# Mutating a minibinder against a bacterial VRR-NUC domain-containing protein

The target was a bacterial VRR-NUC domain-containing protein: MAKLHSDLVQKSIKYLNSLPKSNFFPYSPGPYGRRAVSDIVGCYRSRFVAVEIKIGKDTLSSLQKRFIRKAQEADGFGRACWSIEEVRQFVKDINTKLEPTTAFRLST

The starting minibinder was: LEELMRRLRRARTFEEARSLAQRAIAILVARVPDPEDARMLADLGDHFLNEGLKPSLEAVGAIKGFARVYRGLVEEAERELAQ

The predicted pose of the binder on its target:
Amino acid sequence: MAKLHSDLVQKSIKYLNSLPKSNFFPYSPGPYGRRAVSDIVGCYRSRFVAVEIKIGKDTLSSLQKRFIRKAQEADGFGRACWSIEEVRQFVKDINTKLEPTTAFRLST
Amino acid sequence: LEELMRRLRRARTFEEARSLAQRAIAILVARVPDPEDARMLADLGDHFLNEGLKPSLEAVGAIKGFARVYRGLVEEAERELAQ
Repeated sequence: MAKLHSDLVQKSIKYLNSLPKSNFFPYSPGPYGRRAVSDIVGCYRSRFVAVEIKIGKDTLSSLQKRFIRKAQEADGFGRACWSIEEVRQFVKDINTKLEPTTAFRLST
Repeated sequence: LEELMRRLRRARTFEEARSLAQRAIAILVARVPDPEDARMLADLGDHFLNEGLKPSLEAVGAIKGFARVYRGLVEEAERELAQ
């Protein structure tokens, strides 16, 4: 479990840092910090971004849900991801949301 | 705090944004009722602002968002305590 989580965290950081205008790094809150609000934090295209890495049937804690919600309310992004494919989809969704020309078409 | 947040919105350099965010977060963490949550949020703030984040224009934008996350978390915690 810990090895699978750590492997996915490292794989995700490698992918996220391959993106233009990105800087991502792991957050490891020390020996007592089992209740970390996010496993990966950073910036992407001038936005705060947080990624929570989950394995198997793990779910978000109440604190993790709050942190993700506040990131979205602060004009940033946050998501829980169970696979590298979900991390890639998260980036695609961020890119879609940041496309300037699609914003005015939403009024139709 | 309001003046710090307003100055942070207009910050244009990494050093300015980081300095203002550090000051705003210090005020916000001092208001967190649960000491374990306060320590966790202080550790995360220090890690993000001082250890992981590289200077860039993208970082300036992210720092502004990061400070607003803390404000939202602290204000929510304060509302829950008042009940």

Every structure and binding effect described here was computed rather than measured.

## 1. Leu44Glu + Ala59Tyr

The binder mutations Leu44Glu + Ala59Tyr were expected to reduce affinity sharply. Leu44, on helix 3, had rested against target Tyr27, Val37 and Phe67. Glutamate gained backbone hydrogen bonds but left Phe67, and burying its charge may have been costly. Tyr59 bonded to target Asn23, while binder His47 lost target Phe25 and Pro26.

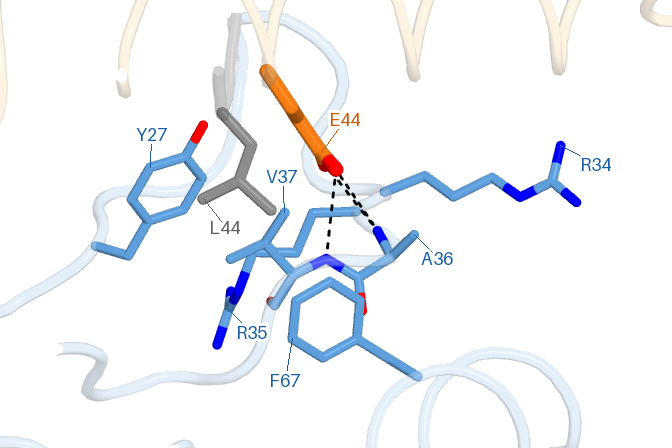
Leu44Glu, with the old side chain gray, the new one orange, and target residues including Tyr27, Val37 and Phe67 blue. Dashes in these pictures mark polar contacts in a single prediction; the text counts only contacts that most of the models share.

## 2. Leu53Ile + Ala62Ser

Predicted affinity fell steeply with Leu53Ile + Ala62Ser. Loop residue 53 still touched target Phe25 and Cys43. Ser62, on helix 4, traded contact with target Phe48 for a hydrogen bond to the Gly42 backbone, perhaps a poor exchange in a snug, nonpolar spot.

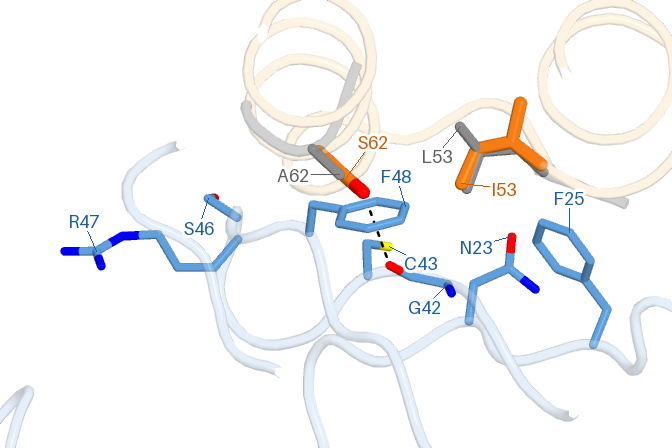
Leu53Ile and Ala62Ser near target Phe25, Gly42, Cys43 and Phe48.

## 3. Asp43Asn + Glu76Asp

Asp43Asn + Glu76Asp left predicted affinity about the same, so the starting design remained the running best. Asn43 gained a hydrogen bond to target Tyr27. The shorter Asp76 kept the salt bridge to target Lys70 but lost the one to Arg69.

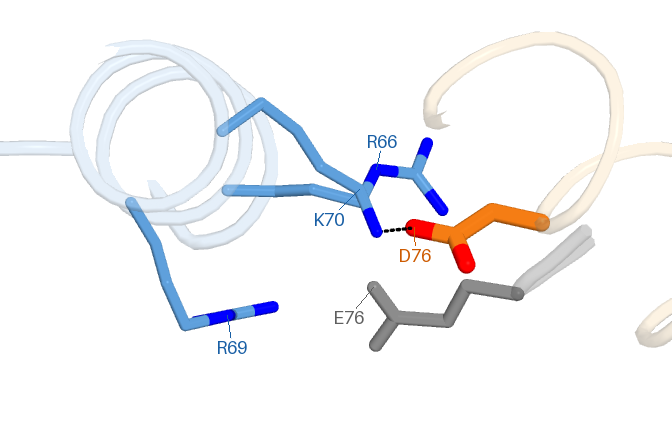
Glu76Asp beside target Arg66, Arg69 and Lys70.

## 4. Leu53Ser + Val69Gln

Leu53Ser + Val69Gln was strongly disfavored by the calculation, which found no reliable binding arrangement. Val69 had nestled among target Phe48, Phe67, Lys70 and Ala71. Both mutations put polar groups where hydrophobic side chains had met aromatic rings, a plausible cause.

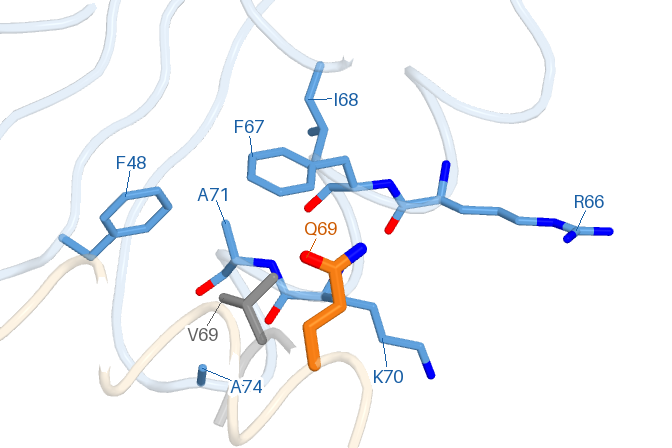
Val69Gln laid onto the earlier pose, near target Phe48, Phe67 and Ala71.

## 5. Glu58Met + Leu73Ala

The Glu58Met + Leu73Ala candidate was expected to be a much weaker binder, and its placement was uncertain. Glu58 had lain against target Lys21, Arg45 and Ser46, and Leu73 against Arg66, Phe67 and Lys70. Losing either complementary charge or hydrophobic bulk could have hurt.

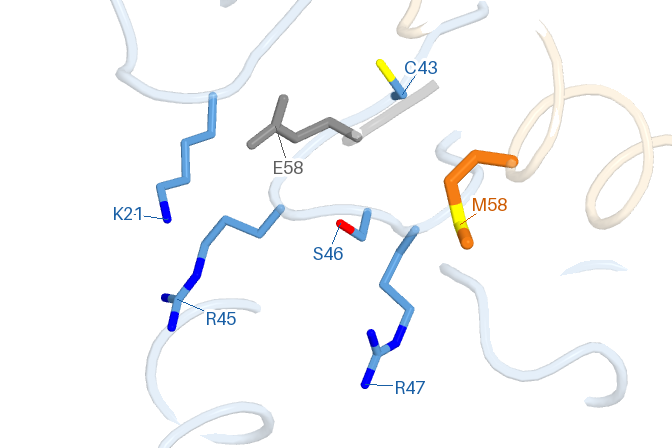
Glu58Met laid onto the earlier pose, near target Lys21, Arg45 and Ser46.

## 6. Glu58Tyr + Glu76Phe

With Glu58Tyr + Glu76Phe, predicted affinity decreased greatly. Tyr58 retained only target Lys21, and Phe76 touched target Arg66 instead of forming salt bridges with Arg69 and Lys70. Aromatic rings seemed poor substitutes for acids beside these basic patches.

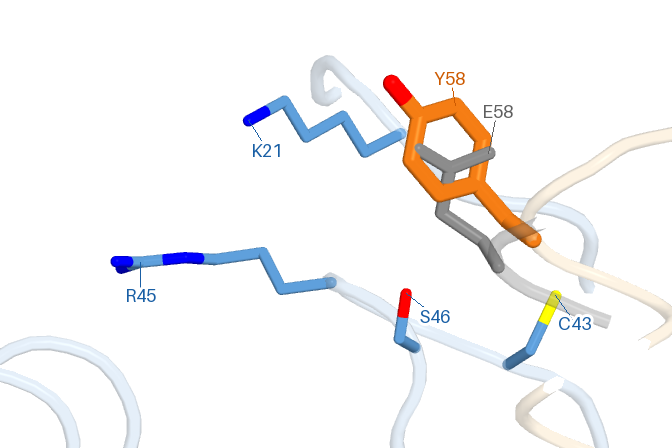
Glu58Tyr with target Lys21, Arg45 and Ser46.

## 7. Met40Glu + Leu73Ile

Met40Glu + Leu73Ile was expected to enhance affinity and became the running best. Glu40, on helix 3, kept target Leu63 but lost Val37, while Ile73 preserved leucine's contacts. Elsewhere, binder Glu76 gained a salt bridge to target Arg66, so the benefit may have been indirect.

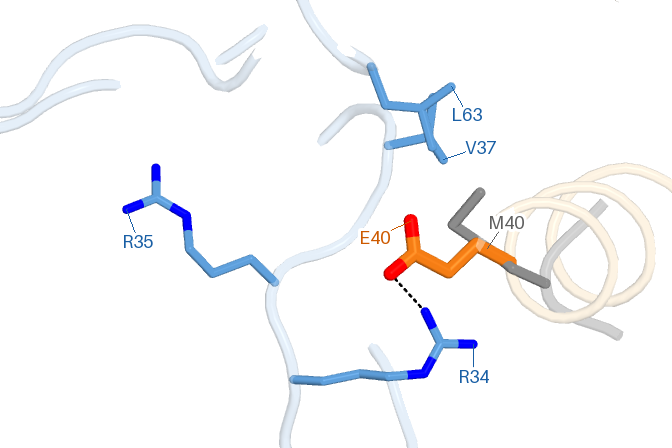
Met40Glu near target Arg35, Val37 and Leu63.

## 8. Glu40Met + His47Ile

The calculation was indifferent to Glu40Met + His47Ile, which was not kept. Met40 still met target Leu63. Ile47 stayed against target Phe25 and Tyr27 without histidine's hydrogen bond to the Pro26 backbone. Glu40 therefore looked dispensable, unless Ile47 offset its loss.

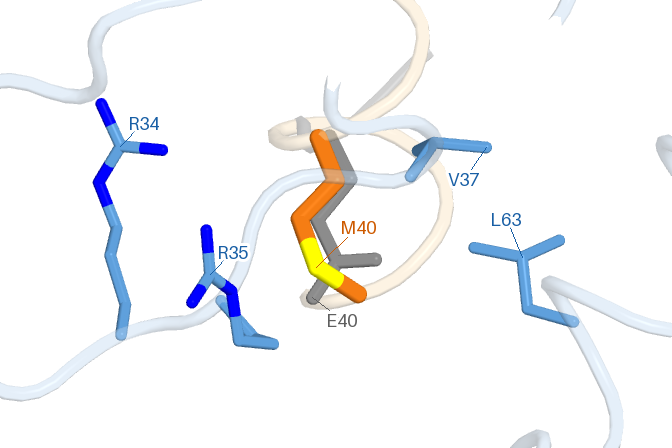
Glu40Met near target Arg35, Val37 and Leu63.

## 9. His47Ser + Leu53Val

His47Ser + Leu53Val lowered predicted affinity. Ser47 held on to target Tyr27 alone, and Val53 only grazed target Phe25. Both smaller side chains withdrew from Phe25, suggesting that this ring needed some cover.

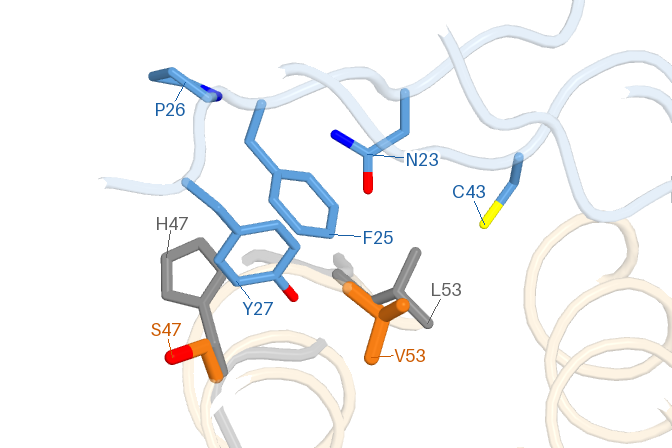
His47Ser and Leu53Val around target Phe25, Tyr27 and Cys43.

## 10. Phe48Tyr + Ala77Met

Predicted affinity increased with Phe48Tyr + Ala77Met, and both were carried forward. Binder Tyr48, on helix 3, kept the ring's contacts with target Phe25, Val41, Gly42 and Phe48 while adding a hydrogen bond to the Gly42 backbone. On helix 4, the longer Met77 reached target Arg66. Either addition could have helped.

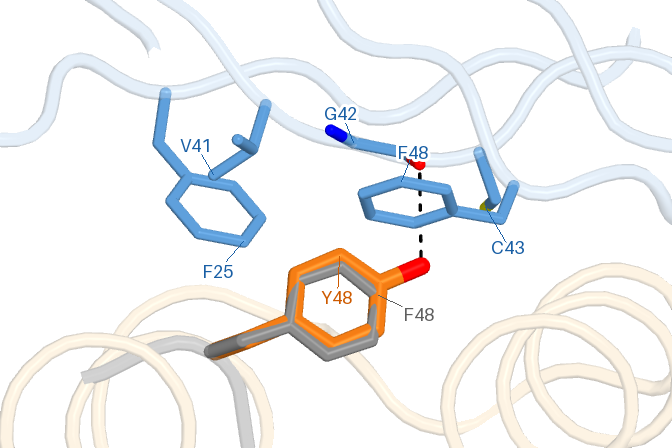
Binder Phe48Tyr among target Phe25, Val41, Gly42 and Phe48.

## 11. Glu40Leu + Leu57Arg

Glu40Leu + Leu57Arg was expected to bind about as well as the running best, which stood. Leu40 touched target Arg35 and Leu63, as glutamate did in that design. Position 57 merely brushed target Ser46 with either side chain.

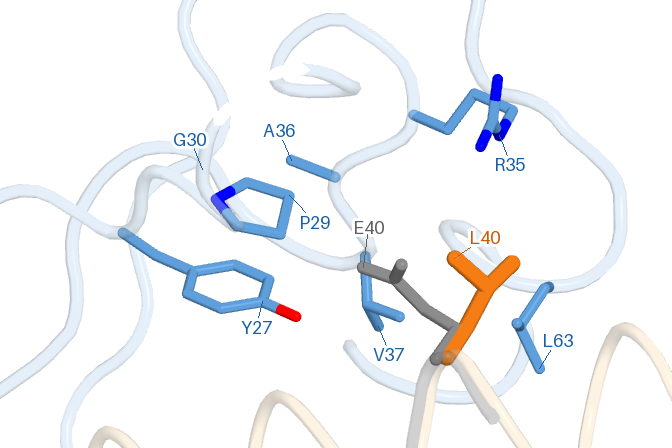
Glu40Leu with target Arg35, Val37 and Leu63.

## 12. Glu40Ile + Met77Trp

Predicted affinity held steady with Glu40Ile + Met77Trp, and neither was adopted. Ile40 kept target Leu63 but lost Arg35. Trp77 spanned target Leu63 and Arg66, a broader contact that brought the pair no evident advantage.

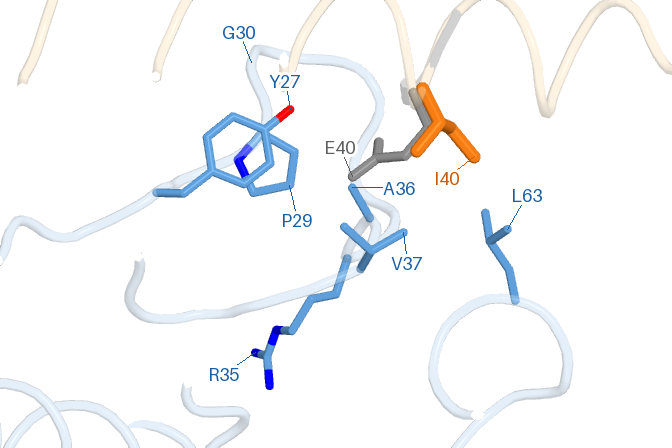
Glu40Ile with target Arg35, Val37 and Leu63.

## 13. Asp37His + Tyr70Arg

Asp37His + Tyr70Arg made little difference to predicted affinity and was set aside. His37 gave up a salt bridge to target Arg35, which was apparently expendable. Position 70 stayed at the fringe of the interface, near target Phe67.

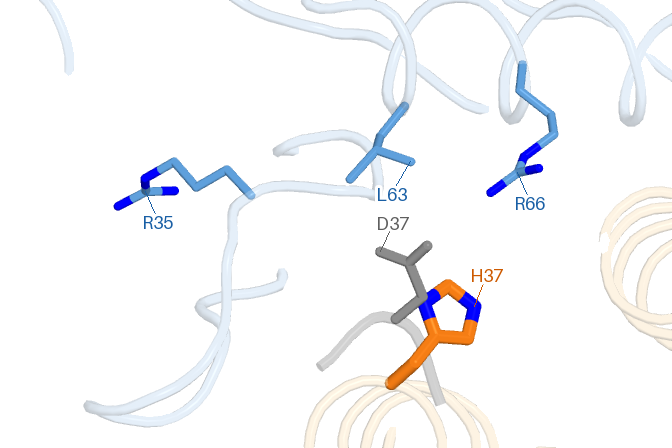
Asp37His near target Arg35, Leu63 and Arg66.

## 14. Glu36Ala + Ala62Gln

Glu36Ala + Ala62Gln was heavily disfavored by the calculation, leaving no trustworthy model of the complex. Alanine removed the acid that had paired with target Arg35. Ala62 had fitted against target Cys43, Arg47 and Phe48, its backbone bonded to that of Ser46, so glutamine was probably too large.

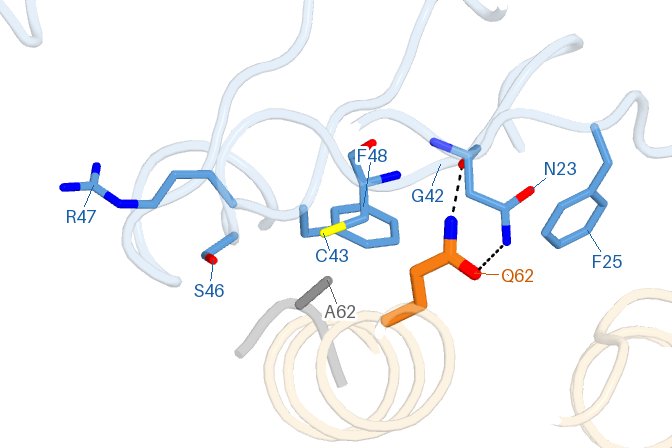
Ala62Gln among target Cys43, Ser46, Arg47 and Phe48.

## 15. His47Gln + Gly65Gln

The His47Gln + Gly65Gln candidate was expected to be a stronger binder and became the running best. Gln47 left target Phe25 and Pro26, kept Tyr27 and bonded to the Ser28 backbone. On helix 4, where glycine had offered almost nothing, Gln65 contacted target Arg47 and Ala74 and hydrogen-bonded to the backbones of Phe48 and Asp75. Glutamine's flexible amide suits exposed backbone, though neither mutation was tested alone.

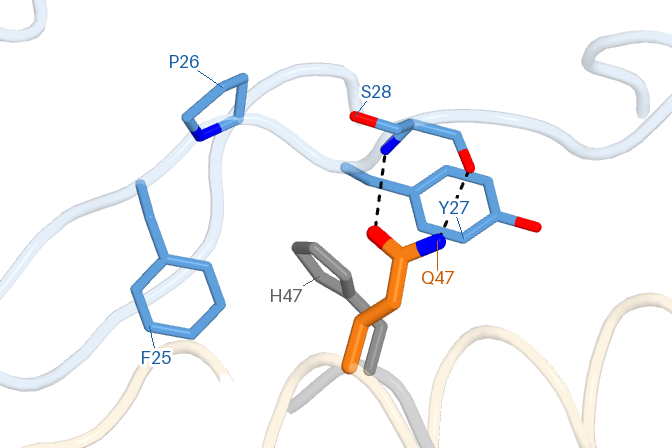
His47Gln alongside target Phe25, Pro26, Tyr27 and Ser28.

## 16. Leu44Arg + Glu76Tyr

Leu44Arg + Glu76Tyr brought a large decrease in predicted affinity. Arg44 bonded to target Tyr27 and Ser28 but abandoned Val37 and Phe67, while Tyr76 lost the salt bridges to target Arg69 and Lys70. As with Glu44, new hydrogen bonds seemed unable to replace hydrophobic contact.

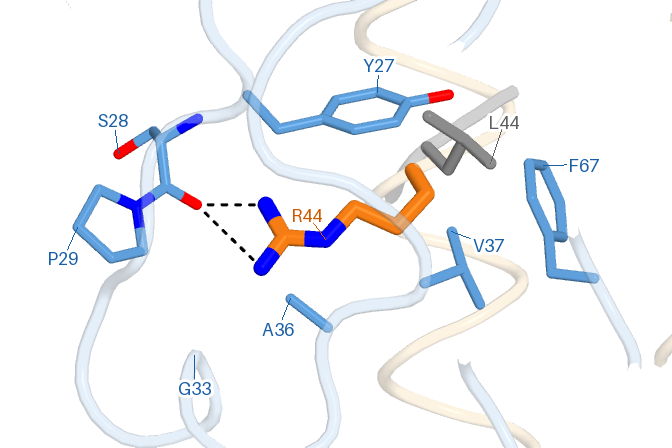
Leu44Arg near target Tyr27, Ser28, Val37 and Phe67.

## 17. Glu40Gln + Gly72Asp

Glu40Gln + Gly72Asp was expected to reduce affinity. In the running best, Glu40 bonded to the backbones of target Arg35 and Ala36, whereas Gln40 touched only Leu63. Asp72 met target Lys70, and binder Val69 lost target Phe48. Position 40 had tolerated uncharged residues earlier, so Asp72 may have been responsible, though the lost bonds could also have mattered.

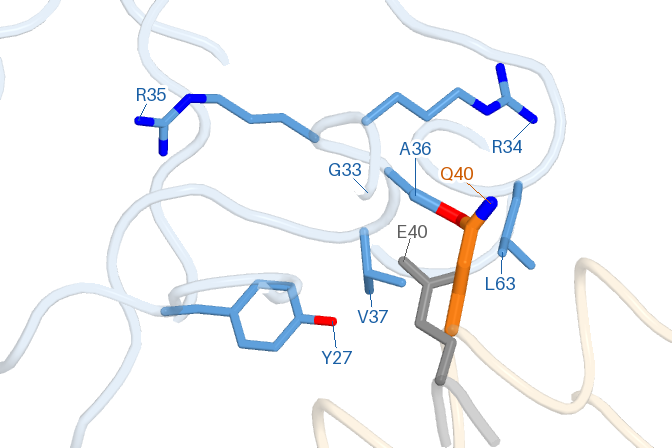
Glu40Gln near target Arg35, Ala36, Val37 and Leu63.

## 18. Leu53Phe + Glu58Arg

Predicted affinity dropped sharply with Leu53Phe + Glu58Arg, and the binder could not be placed reliably. Phenylalanine may have crowded leucine's site at target Asn23, Phe25 and Cys43, while Arg58 would have brought positive charge toward target Lys21 and Arg45.

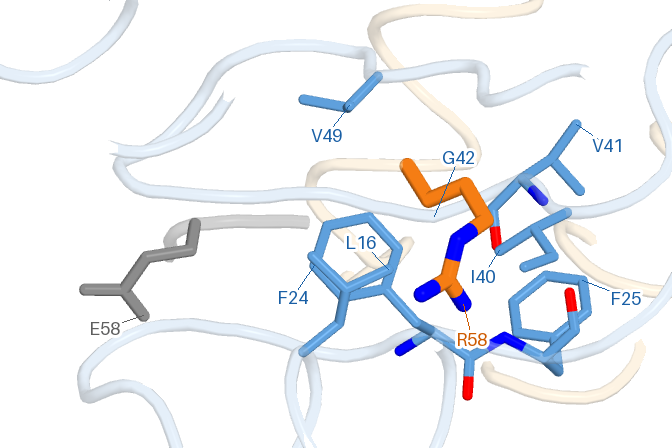
Glu58Arg laid onto the earlier pose, with target residues including Phe25, Val41 and Gly42.

## What the predictions favor

The best design overall was candidate 15, carrying Met40Glu + His47Gln + Phe48Tyr + Gly65Gln + Leu73Ile + Ala77Met. Its interface was modelled confidently, and it was expected to be a far stronger binder than the starting design.

Its sequence was: LEELMRRLRRARTFEEARSLAQRAIAILVARVPDPEDARELADLGDQYLNEGLKPSLEAVGAIKQFARVYRGIVEEMERELAQ

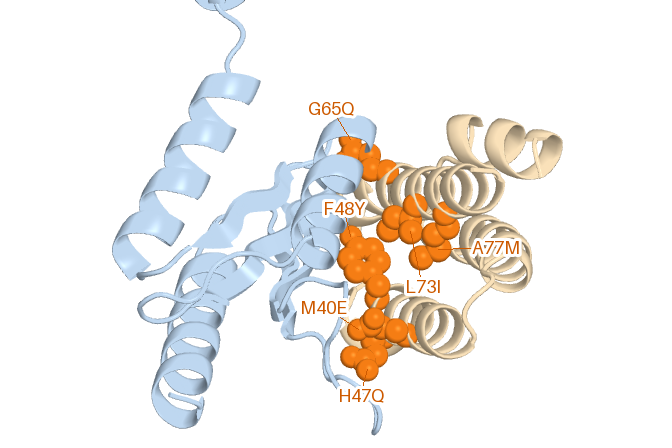
The final complex, with the target pale blue, the binder pale orange and the mutated side chains as orange spheres.

Because mutations came in pairs, preferences at single positions are inferences. The predictions favor a hydrophobic center, with binder Leu44, Tyr48, Leu53, Phe66, Val69 and Ile73 covering target Phe25, Tyr27, Val37, Phe48 and Phe67. They also favor hydrogen bonds to the target's backbone that leave this center intact, as from binder Gln47, Tyr48 and Gln65. Binder position 62 appears to need a small, nonpolar side chain, and positions 58 and 76 acids facing the target's lysines and arginines. Positions 37, 40, 57 and 70 look more forgiving.

The changes to avoid, by the same predictions, are charge at binder position 44, replacement of Leu53, bulk or polarity at 62, polarity at 69, a small residue at 73, and loss of the acids at 58 and 76.